# Reading an antibody interface with a Marinomonas carrier domain

The most distinctive residue of this site has no side chain: it is a glycine, sitting where a helix gives way to a loop. It belongs to a carrier domain-containing protein from an unclassified Marinomonas, and the binder is an antibody Fv. Every structure and outcome here is a computed prediction, untested by experiment.

Target sequence: MSNYAASIPENKLALRSCLLSLLQGVNDLDEQENLVYYGLGSLQIMNLSIYWRNAGLAVNFIDLVKTPTLAAWWQLIEEKH

Starting design: VH: QVQLVQSGAEVKKPGSSVKVSCKASGYTISRYFMHWVRQAPGQGLEWIGYIIPSDGDIEYNQNFKDKATITADESTNTAYMELSSLRSEDTAFYFCARQRYARFYWGQGTTVTVSS VL: DIQLTQSPSSLSASVGDRVTMSCKSSQSLIFSESGENAFAWYQQKPGKAPKLLIYWASRLHSGVPSRFSGSGSGTDFTLTISSLQPEDIATYYCHQVYSGSTFGGGTKLEIK

Modelled complex:
């Protein structure tokens, strides 16, 4: 069963909302803080990477786990240049 | 602005090959789907395949597995599609398209004409 | 392999008419994670690249006139033009990106 809160991260607010929806008891995210400290598991990160790739966003698990922060993930996701 | 600029029109003889280029500007192709689509004169759009350059993920429409070869060069920010063993029915407009989510952003198209 | 079947193949209507056209997918295009449909509508005029009208089945692309709308989900999708204008003469294609990429056969729209 899928959670509709796992949104498509078309902008930084959408990415923040997606992450907040995956985390228990978290109302606000420090964008520089390690998401693992907020309770995000490696299986969740892997599932996000698979979903995002299938949805047409070509990021992979390795890139996400290198620096698991909102800020770093947004740099990978945002349209560059 | 995101732009995809394709190489110029080609006139080829049956049995030869052609390589169409698609140079991107306004973004880096590495982490995006780059698709190729053809359109024969008066016909609909036909998907050929895609590449994601950074990880080498390539998928072809099975009708094109023996016809098309899709590649990319990240250092020049350019994608390529090569068509082999050209026949007259390969005469078409060929488009590259960047995909982000469910949206294609198209190049201007390249006419390939195959005639004896 | 996902097939998209568009109907009708051609359509003729008068300026000001409400126009609808359909696209049917051989399988559901819904990403279960988000509820979004991996589906778009494109307009193509002769000699030009296709132009995006609608993405995620129902979201209007920036700069597209509000007379265009998309509806449907899963396997059945509809493009509607609420009041046909002369510049809407074109061929319309549906498009899926759920698995690979597939285009419908097109609906050619003409003015009576």
């Amino acid at each position: 069963m899928s959670n509709y809160a796992a949104s498509i991260p078309e902008n930084k607010l959408a990415l923040r909302s997606c992450l907040l929806s995956l985390l228990q008891g978290v109302n606000d995210l420090d964008e520089q803080e390690n998401l693992v400290y907020y309770g995000l598991g490696s299986l969740q990160i892997m599932n996000l990477s698979i979903y995002w790739r299938n949805a047409g966003l070509a990021v992979n698990f390795i890139d996400l786990v290198k620096t698991p922060t909102l800020a770093a993930w947004w740099q990978l996701i945002e349209e560059k240049h | 602005q995101v732009q995809l600029v394709q190489s110029g029109a080609e006139v080829k003889k049956p049995g030869s090959s052609v390589k169409v280029s698609c140079k991107a500007s306004g973004y880096t192709i590495s982490r995006y789907f780059m698709h190729w689509v053809r359109q024969a004169p008066g016909q609909g759009l036909e998907w050929i395949g895609y590449i994601i350059p950074s990880d080498g993920d390539i998928e072809y429409n099975q009708n094109f597995k023996d016809k098309a070869t899709i590649t990319a060069d990240e250092s020049t920010n350019t994608a390529y599609m090569e068509l082999s063993s050209l026949r007259s029915e390969d005469t078409a407009f060929y488009f590259c398209a960047r995909q982000r989510y469910a949206r294609f952003y198209w190049g201007q198209g390249t006419t390939v004409t195959v005639s004896s | 392999d996902i097939q998209l079947t568009q109907s009708p193949s051609s359509l003729s209507a008068s300026v000001g008419d409400r126009v609808t056209m359909s696209c049917k997918s051989s399988q559901s295009l819904i990403f279960s994670e988000s509820g979004e449909n991996a589906f778009a509508w494109y307009q193509q005029k002769p000699g030009k690249a296709p132009k995006l009208l609608i993405y995620w089945a129902s979201r209007l692309h920036s700069g597209v006139p509000s007379r265009f709308s998309g509806s449907g989900s899963g396997t059945d999708f509809t493009l509607t033009i609420s009041s046909l204008q002369p510049e809407d003469i074109a061929t319309y294609y549906c498009h899926q990106v759920y698995s690979g990429s597939t285009f419908g056969g097109g609906t050619k729209l003409e003015i009576k």

Numbering runs sequentially along each chain, not by an antibody scheme. Binder residues are marked heavy-chain or light-chain, and each mutant is compared with the working design, the best so far.

## CDR-H3 and CDR-H1 at the target's loops

Problem: Is the heavy-chain Y101G mutant predicted to bind more tightly than the starting design?

Solution: Yes, far more tightly in the model, and it becomes the working design. The CDR-H3 tyrosine lies against target I8, P9, E10 and L57, with hydrogen bonds to the P9 and G56 backbones. Glycine instead bonds backbone to backbone with target A55. The pose shifts: heavy-chain T28 reaches target E79, while heavy-chain R98 loses its salt bridge there. Removing the ring probably lets the antibody settle into a better position.

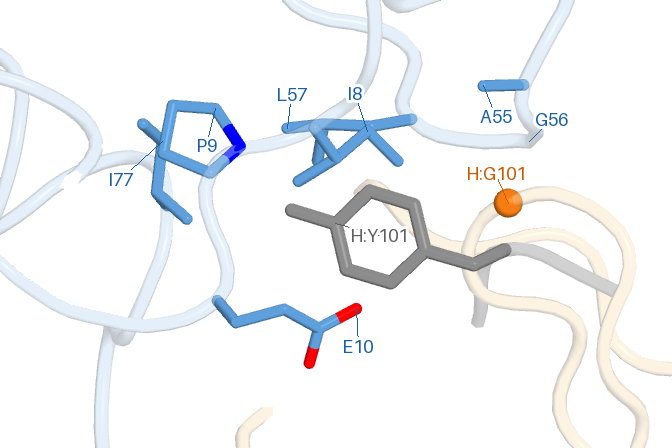
Heavy-chain Y101G, with the old side chain gray, the new residue orange, and target residues including I8, E10, A55 and G56 blue. These views use one predicted model apiece and draw its polar contacts as dashes; the text goes by what most predictions agree on, which may be fewer bonds.

Problem: Before heavy-chain Y32V goes on the order sheet, is it expected to hurt binding?

Solution: Yes, predicted binding suffers badly. This CDR-H1 tyrosine rests on target L57 and hydrogen-bonds to the I77 backbone. Valine lacks both its reach and its hydroxyl, a plausible cause, though the mutant cannot be placed reliably on the target.

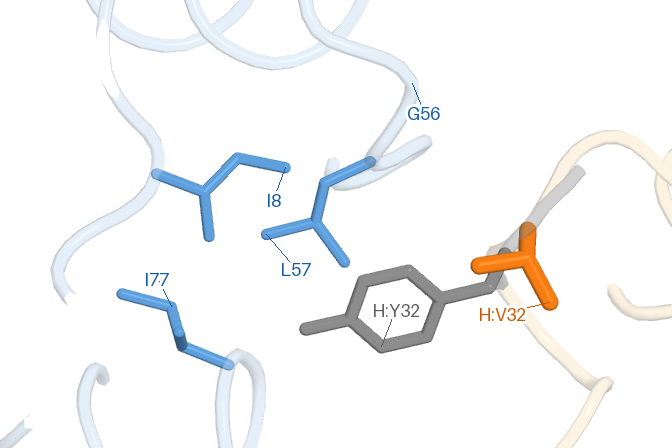
Heavy-chain Y32V beside target L57 and I77.

Problem: Does the mutant with heavy-chain T28N and R100T gain or lose predicted affinity?

Solution: It loses a great deal of predicted affinity. The original threonine, in CDR-H1, bonds to the backbone of target E79 and K80. The arginine, in CDR-H3, touches target I8, bonds to the P9 backbone and pairs with E10. The mutant's binding arrangement is uncertain, and neither substitution can be blamed alone.

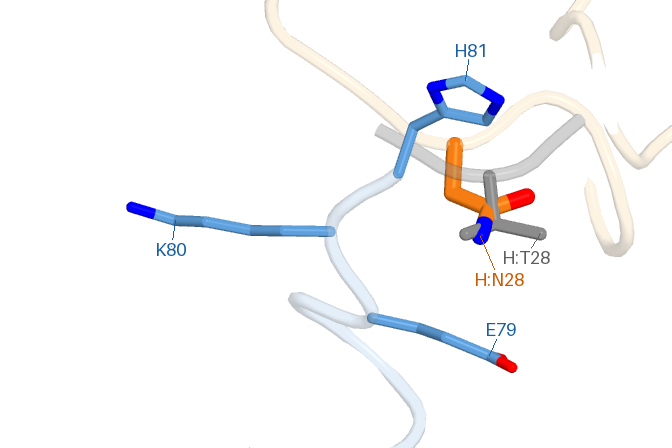
Heavy-chain T28N beside target E79, K80 and H81.

Problem: Does heavy-chain R100I reduce modelled binding?

Solution: Yes, modelled binding falls sharply. Isoleucine could offer target I8 a nonpolar surface, but its side chain cannot reproduce arginine's bonds to P9 and E10. Those may matter in this working design, although no trustworthy complex emerges to confirm it.

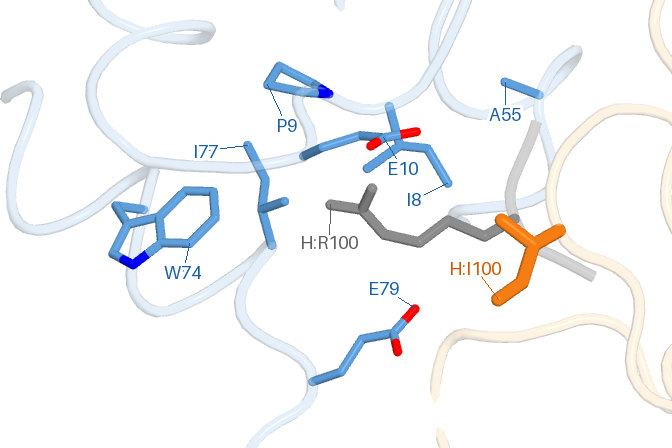
Heavy-chain R100I near target I8, P9 and E10.

Problem: Is heavy-chain R100E worth pursuing for binding?

Solution: No, it is predicted to bind far worse. The substitution puts a negative charge where arginine pairs with target E10. Repulsion may contribute, but the model settles on no clear placement.

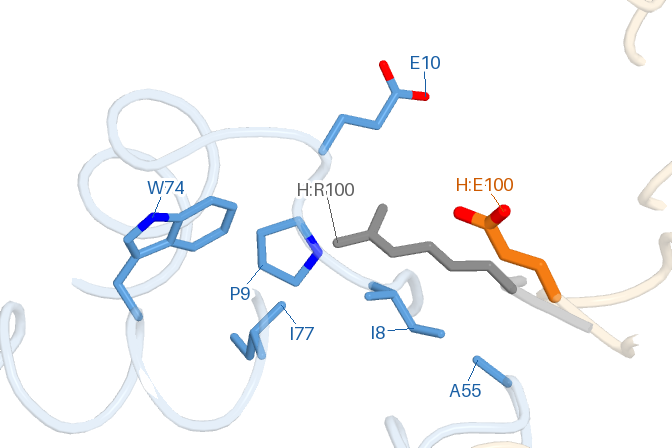
Heavy-chain R100E with target I8, P9 and E10.

Problem: How would heavy-chain Y32E change engagement with the target?

Solution: It greatly weakens predicted engagement. A charged carboxylate is probably a poor replacement for a ring against nonpolar target L57, and it cannot donate a hydrogen bond to the I77 backbone. The new contacts are too uncertain to read.

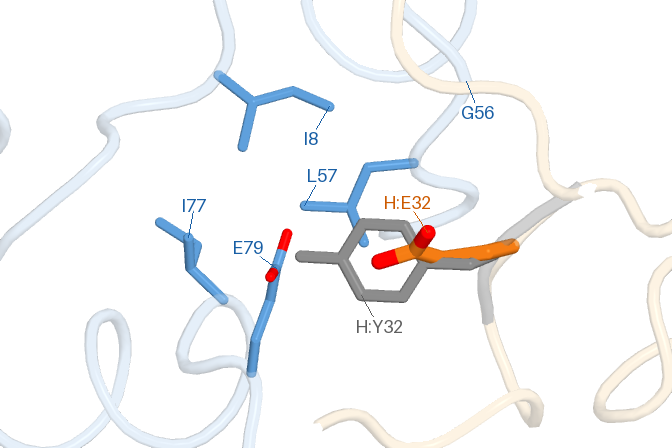
Heavy-chain Y32E near target L57, I77 and E79.

## The loops around target A55 and L57

Problem: Is the mutant with heavy-chain R100F and light-chain W56T predicted to bind more tightly?

Solution: No, computed binding is weaker. Phenylalanine touches target I8 and E10 without arginine's hydrogen bond or salt bridge. In CDR-L2, threonine gives up tryptophan's contact with target A55, and light-chain E33 also loses its bond to target N54. Either substitution, or both, could be responsible.

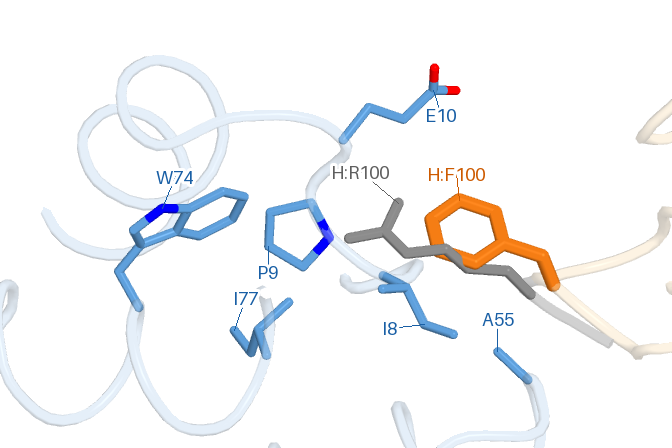
Heavy-chain R100F beside target I8, P9 and E10.

Problem: Before heavy-chain F33Q and Q99R are ordered together, are they expected to hurt binding?

Solution: No, they help predicted binding, and both join the working design. In CDR-H1, the new glutamine only grazes target G56, which phenylalanine holds by packing and a backbone bond. In CDR-H3, arginine trades the old G56 contact for packing against target A55 and a bond to the N54 backbone. Heavy-chain R31 gains contact with target L76 and E79, while heavy-chain D57 loses its salt bridge to target R53. Arginine can suit the exposed carbonyls at a helix end, but the credit belongs to the pair.

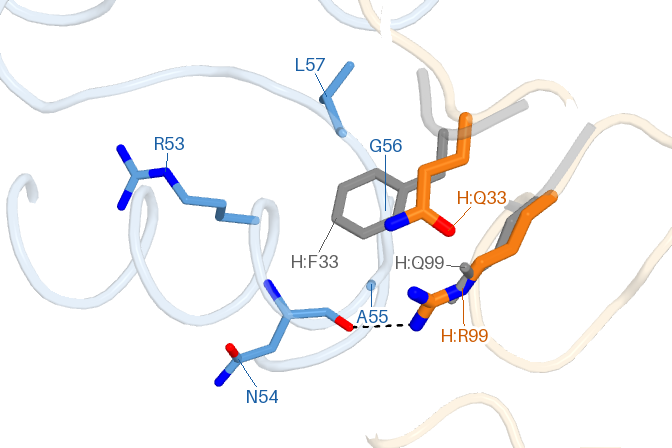
Heavy-chain F33Q and Q99R around target N54, A55 and G56.

Problem: Does heavy-chain G101F gain or lose predicted affinity?

Solution: Predicted affinity drops steeply. Glycine bonds to target A55 through its backbone, whereas the phenylalanine mutant finds no dependable fit. Taken with the original tyrosine, this suggests that an aromatic ring obstructs the favored approach.

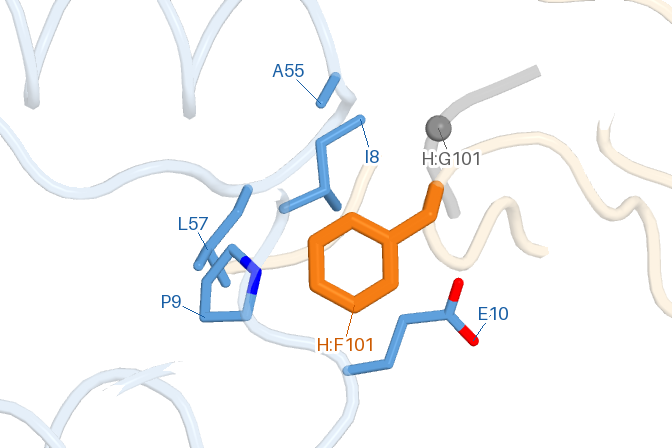
Heavy-chain G101F among target I8, E10, A55 and L57.

Problem: Does heavy-chain Y32L reduce modelled binding?

Solution: Yes, it reduces it in the model. Leucine keeps the contact with target L57 but loses the bond to the I77 backbone. Retained packing may explain why it costs less than valine or glutamate, though those are made in an earlier working design.

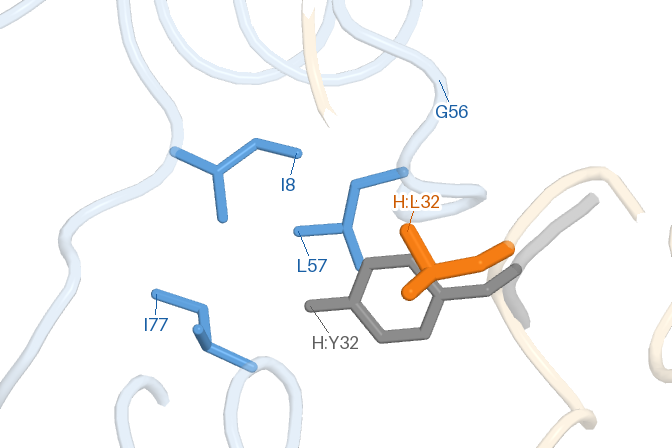
Heavy-chain Y32L with target L57 and I77.

Problem: Is the mutant with heavy-chain R99S and G101D worth pursuing?

Solution: Not for binding, which is predicted to stay about the same, so neither substitution is kept. Serine loses arginine's hold on target N54 and A55 and only brushes G56. Aspartate keeps the A55 backbone bond, touches target S7 and bonds to the I8 backbone, but sits near the like charge of E10. That glutamate also loses its salt bridge with heavy-chain R100. Gains and losses may cancel.

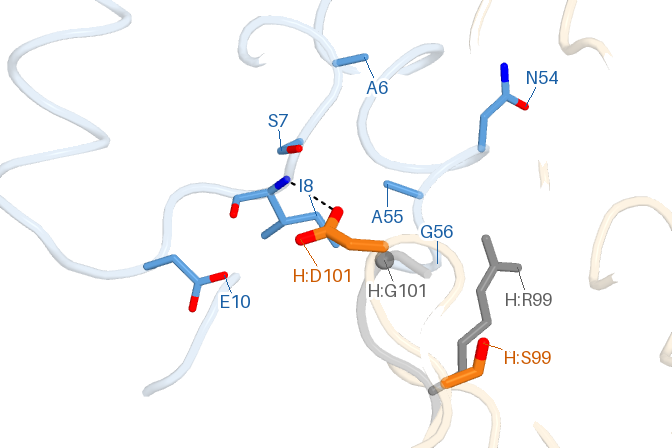
Heavy-chain R99S and G101D near target S7, I8, E10, N54 and A55.

Problem: How would heavy-chain R31P change engagement?

Solution: It weakens predicted engagement. This CDR-H1 arginine forms salt bridges with target D63 and E79, lies against L57 and L76, and bonds to A58. Proline retains only the L57 contact and the backbone-to-backbone bond with A58. New contacts from heavy-chain Q33 and R99 to target G56 apparently cannot make up for the long, charged side chain.

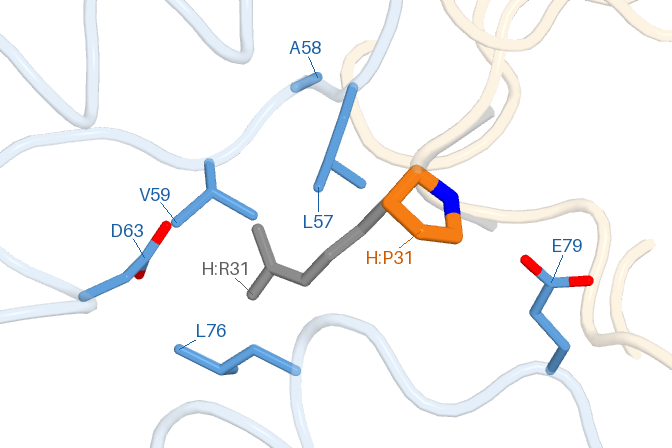
Heavy-chain R31P among target L57, A58, D63, L76 and E79.

Problem: Is heavy-chain R99P predicted to bind more tightly than the working design?

Solution: No, modelled binding is far weaker. Proline cannot supply arginine's bond to the target N54 backbone, but the serine-containing mutant also lacks it and holds up. Distortion of CDR-H3 by proline's rigid ring is therefore a likelier cause, though there is no reliable structure to inspect.

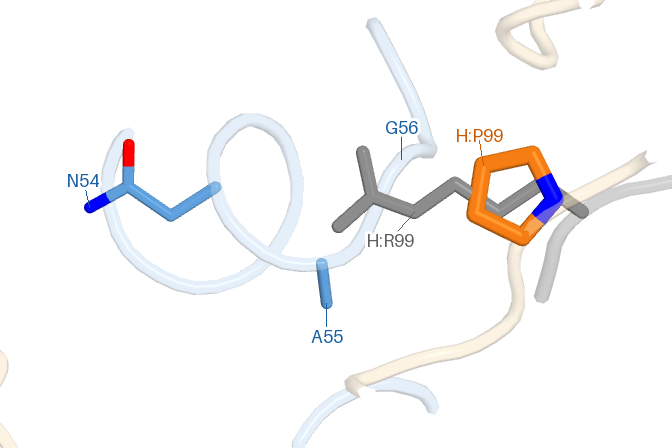
Heavy-chain R99P beside target N54, A55 and G56.

## CDR-L2 and the target's N-terminal stretch

Problem: Before light-chain R59T is ordered, is it expected to hurt binding?

Solution: No, it is essentially neutral in the prediction, and the working design stays as it is. Arginine only skims target S2 and S7, and threonine makes no lasting contact, so there seems little to lose. The salt bridge from heavy-chain R100 to target E10 also disappears without evident cost.

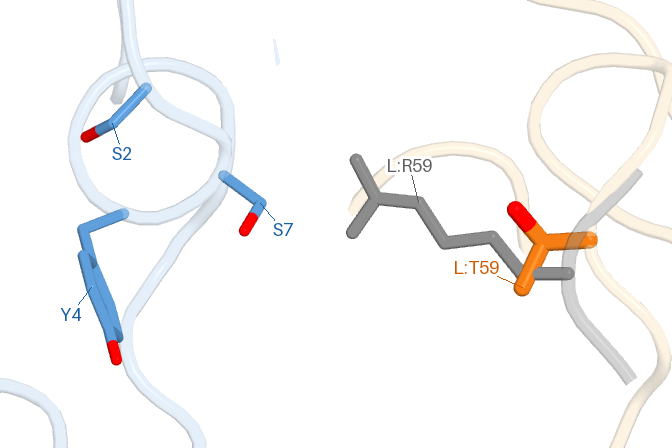
Light-chain R59T near target S2, Y4 and S7.

Problem: Does light-chain W56F gain or lose predicted affinity?

Solution: It loses predicted affinity. Tryptophan rests against target A55, while phenylalanine makes only glancing contact with S7. Heavy-chain R31 also leaves target L76, although contacts to target G56 and R53 return. The larger ring system seems necessary to reach A55.

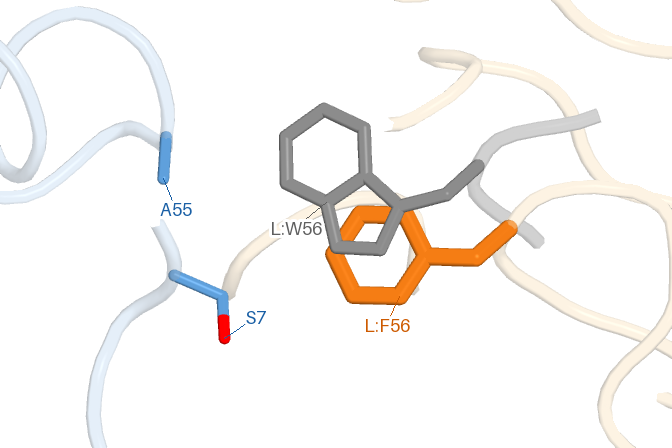
Light-chain W56F with target S7 and A55.

## CDR-H3 between target I8 and A55

Problem: Does heavy-chain R99H reduce modelled binding?

Solution: No, modelled binding holds, and arginine stays in the working design. Histidine loses the bond to target N54 but lies against A55 and G56, while heavy-chain Q33 gains a backbone bond to target G56. The N54 bond thus appears replaceable.

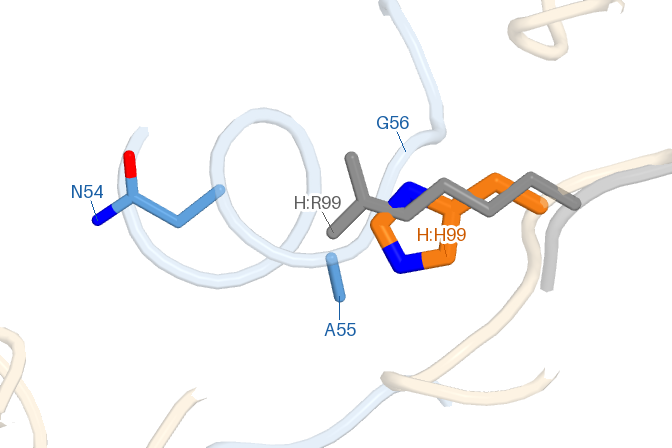
Heavy-chain R99H near target N54, A55 and G56.

Problem: Is heavy-chain G101N worth pursuing for binding?

Solution: Yes, it is predicted to bind better, and it enters the working design. Asparagine keeps glycine's backbone bond to target A55, fits against S7 and I8, and hydrogen-bonds to E10 and the I8 backbone. Its neutral amide can donate a bond to E10, which probably suits this spot better than aspartate's charge. Elsewhere, heavy-chain T28 gains bonds to the target K80 and H81 backbones and light-chain S34 meets target Y51, while heavy-chain R100 loses its salt bridge.

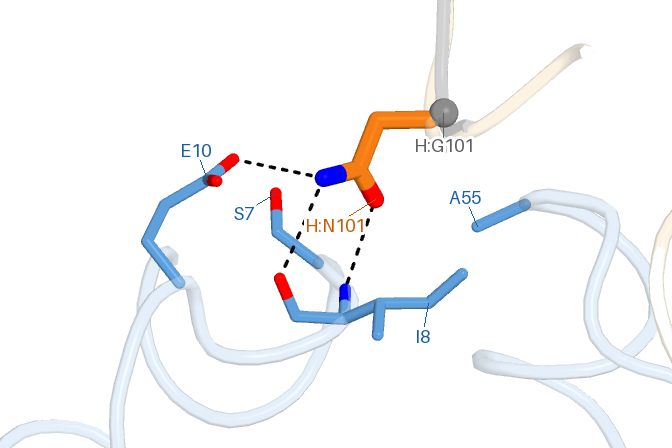
Heavy-chain G101N among target S7, I8, E10 and A55.

Problem: How would heavy-chain R100V change engagement?

Solution: It leaves predicted engagement about unchanged and is not kept. Valine preserves the contact with target I8 and drops the P9 bond, while heavy-chain Y105 gains a bond to target E10 and light-chain R59 one to target S2. The contrast with the chemically similar isoleucine may reflect context: heavy-chain N101 now engages target E10, and arginine has no salt bridge left to lose.

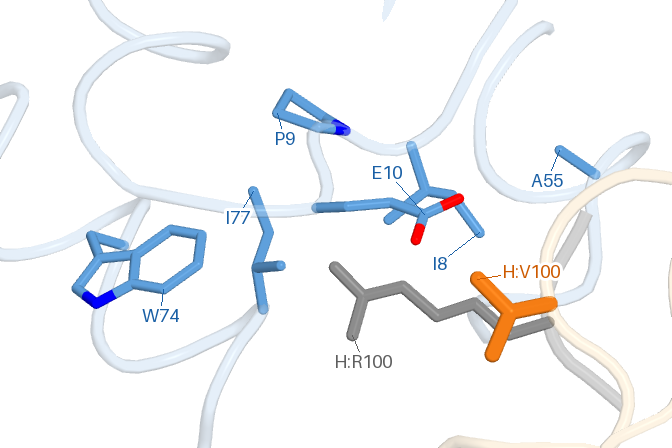
Heavy-chain R100V beside target I8, P9 and E10.

## The whole interface

The best design carries heavy-chain F33Q, Q99R and Y101N, the last reached by way of glycine. It is predicted to bind far better than the starting design, and its interface is modelled with confidence.

Final design: VH: QVQLVQSGAEVKKPGSSVKVSCKASGYTISRYQMHWVRQAPGQGLEWIGYIIPSDGDIEYNQNFKDKATITADESTNTAYMELSSLRSEDTAFYFCARRRNARFYWGQGTTVTVSS VL: DIQLTQSPSSLSASVGDRVTMSCKSSQSLIFSESGENAFAWYQQKPGKAPKLLIYWASRLHSGVPSRFSGSGSGTDFTLTISSLQPEDIATYYCHQVYSGSTFGGGTKLEIK

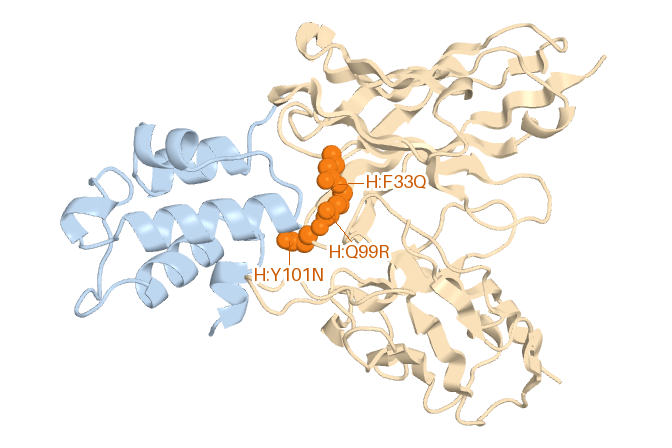
The final complex, with the target pale blue, the binder pale orange and the side chains of heavy-chain Q33, R99 and N101 as orange spheres.

The predictions favor a binder that hydrogen-bonds to the target's exposed backbone while covering I8, A55 and L57. In CDR-H1, that means a ring with a hydroxyl at heavy-chain Y32, for target L57 and I77, and a long, positive side chain at heavy-chain R31, for target D63 and L76. Heavy-chain T28 holds the target's C-terminal backbone, though it is never varied alone. Light-chain W56 supplies a large aromatic surface for target A55, and CDR-L1 covers target Y51 and N54.

In CDR-H3, the predictions favor a small, neutral hydrogen-bond donor at heavy-chain position 101, with asparagine the best tried. Heavy-chain position 99 accepts arginine or histidine. Heavy-chain position 100 covers target I8, where arginine is the safer choice and valine is tolerated in the design carrying heavy-chain N101.

In the heavy chain, the predictions disfavor aromatic rings at 101, proline at 31 or 99, glutamate at 100, and smaller or acidic replacements for Y32. In the light chain, they disfavor shrinking W56.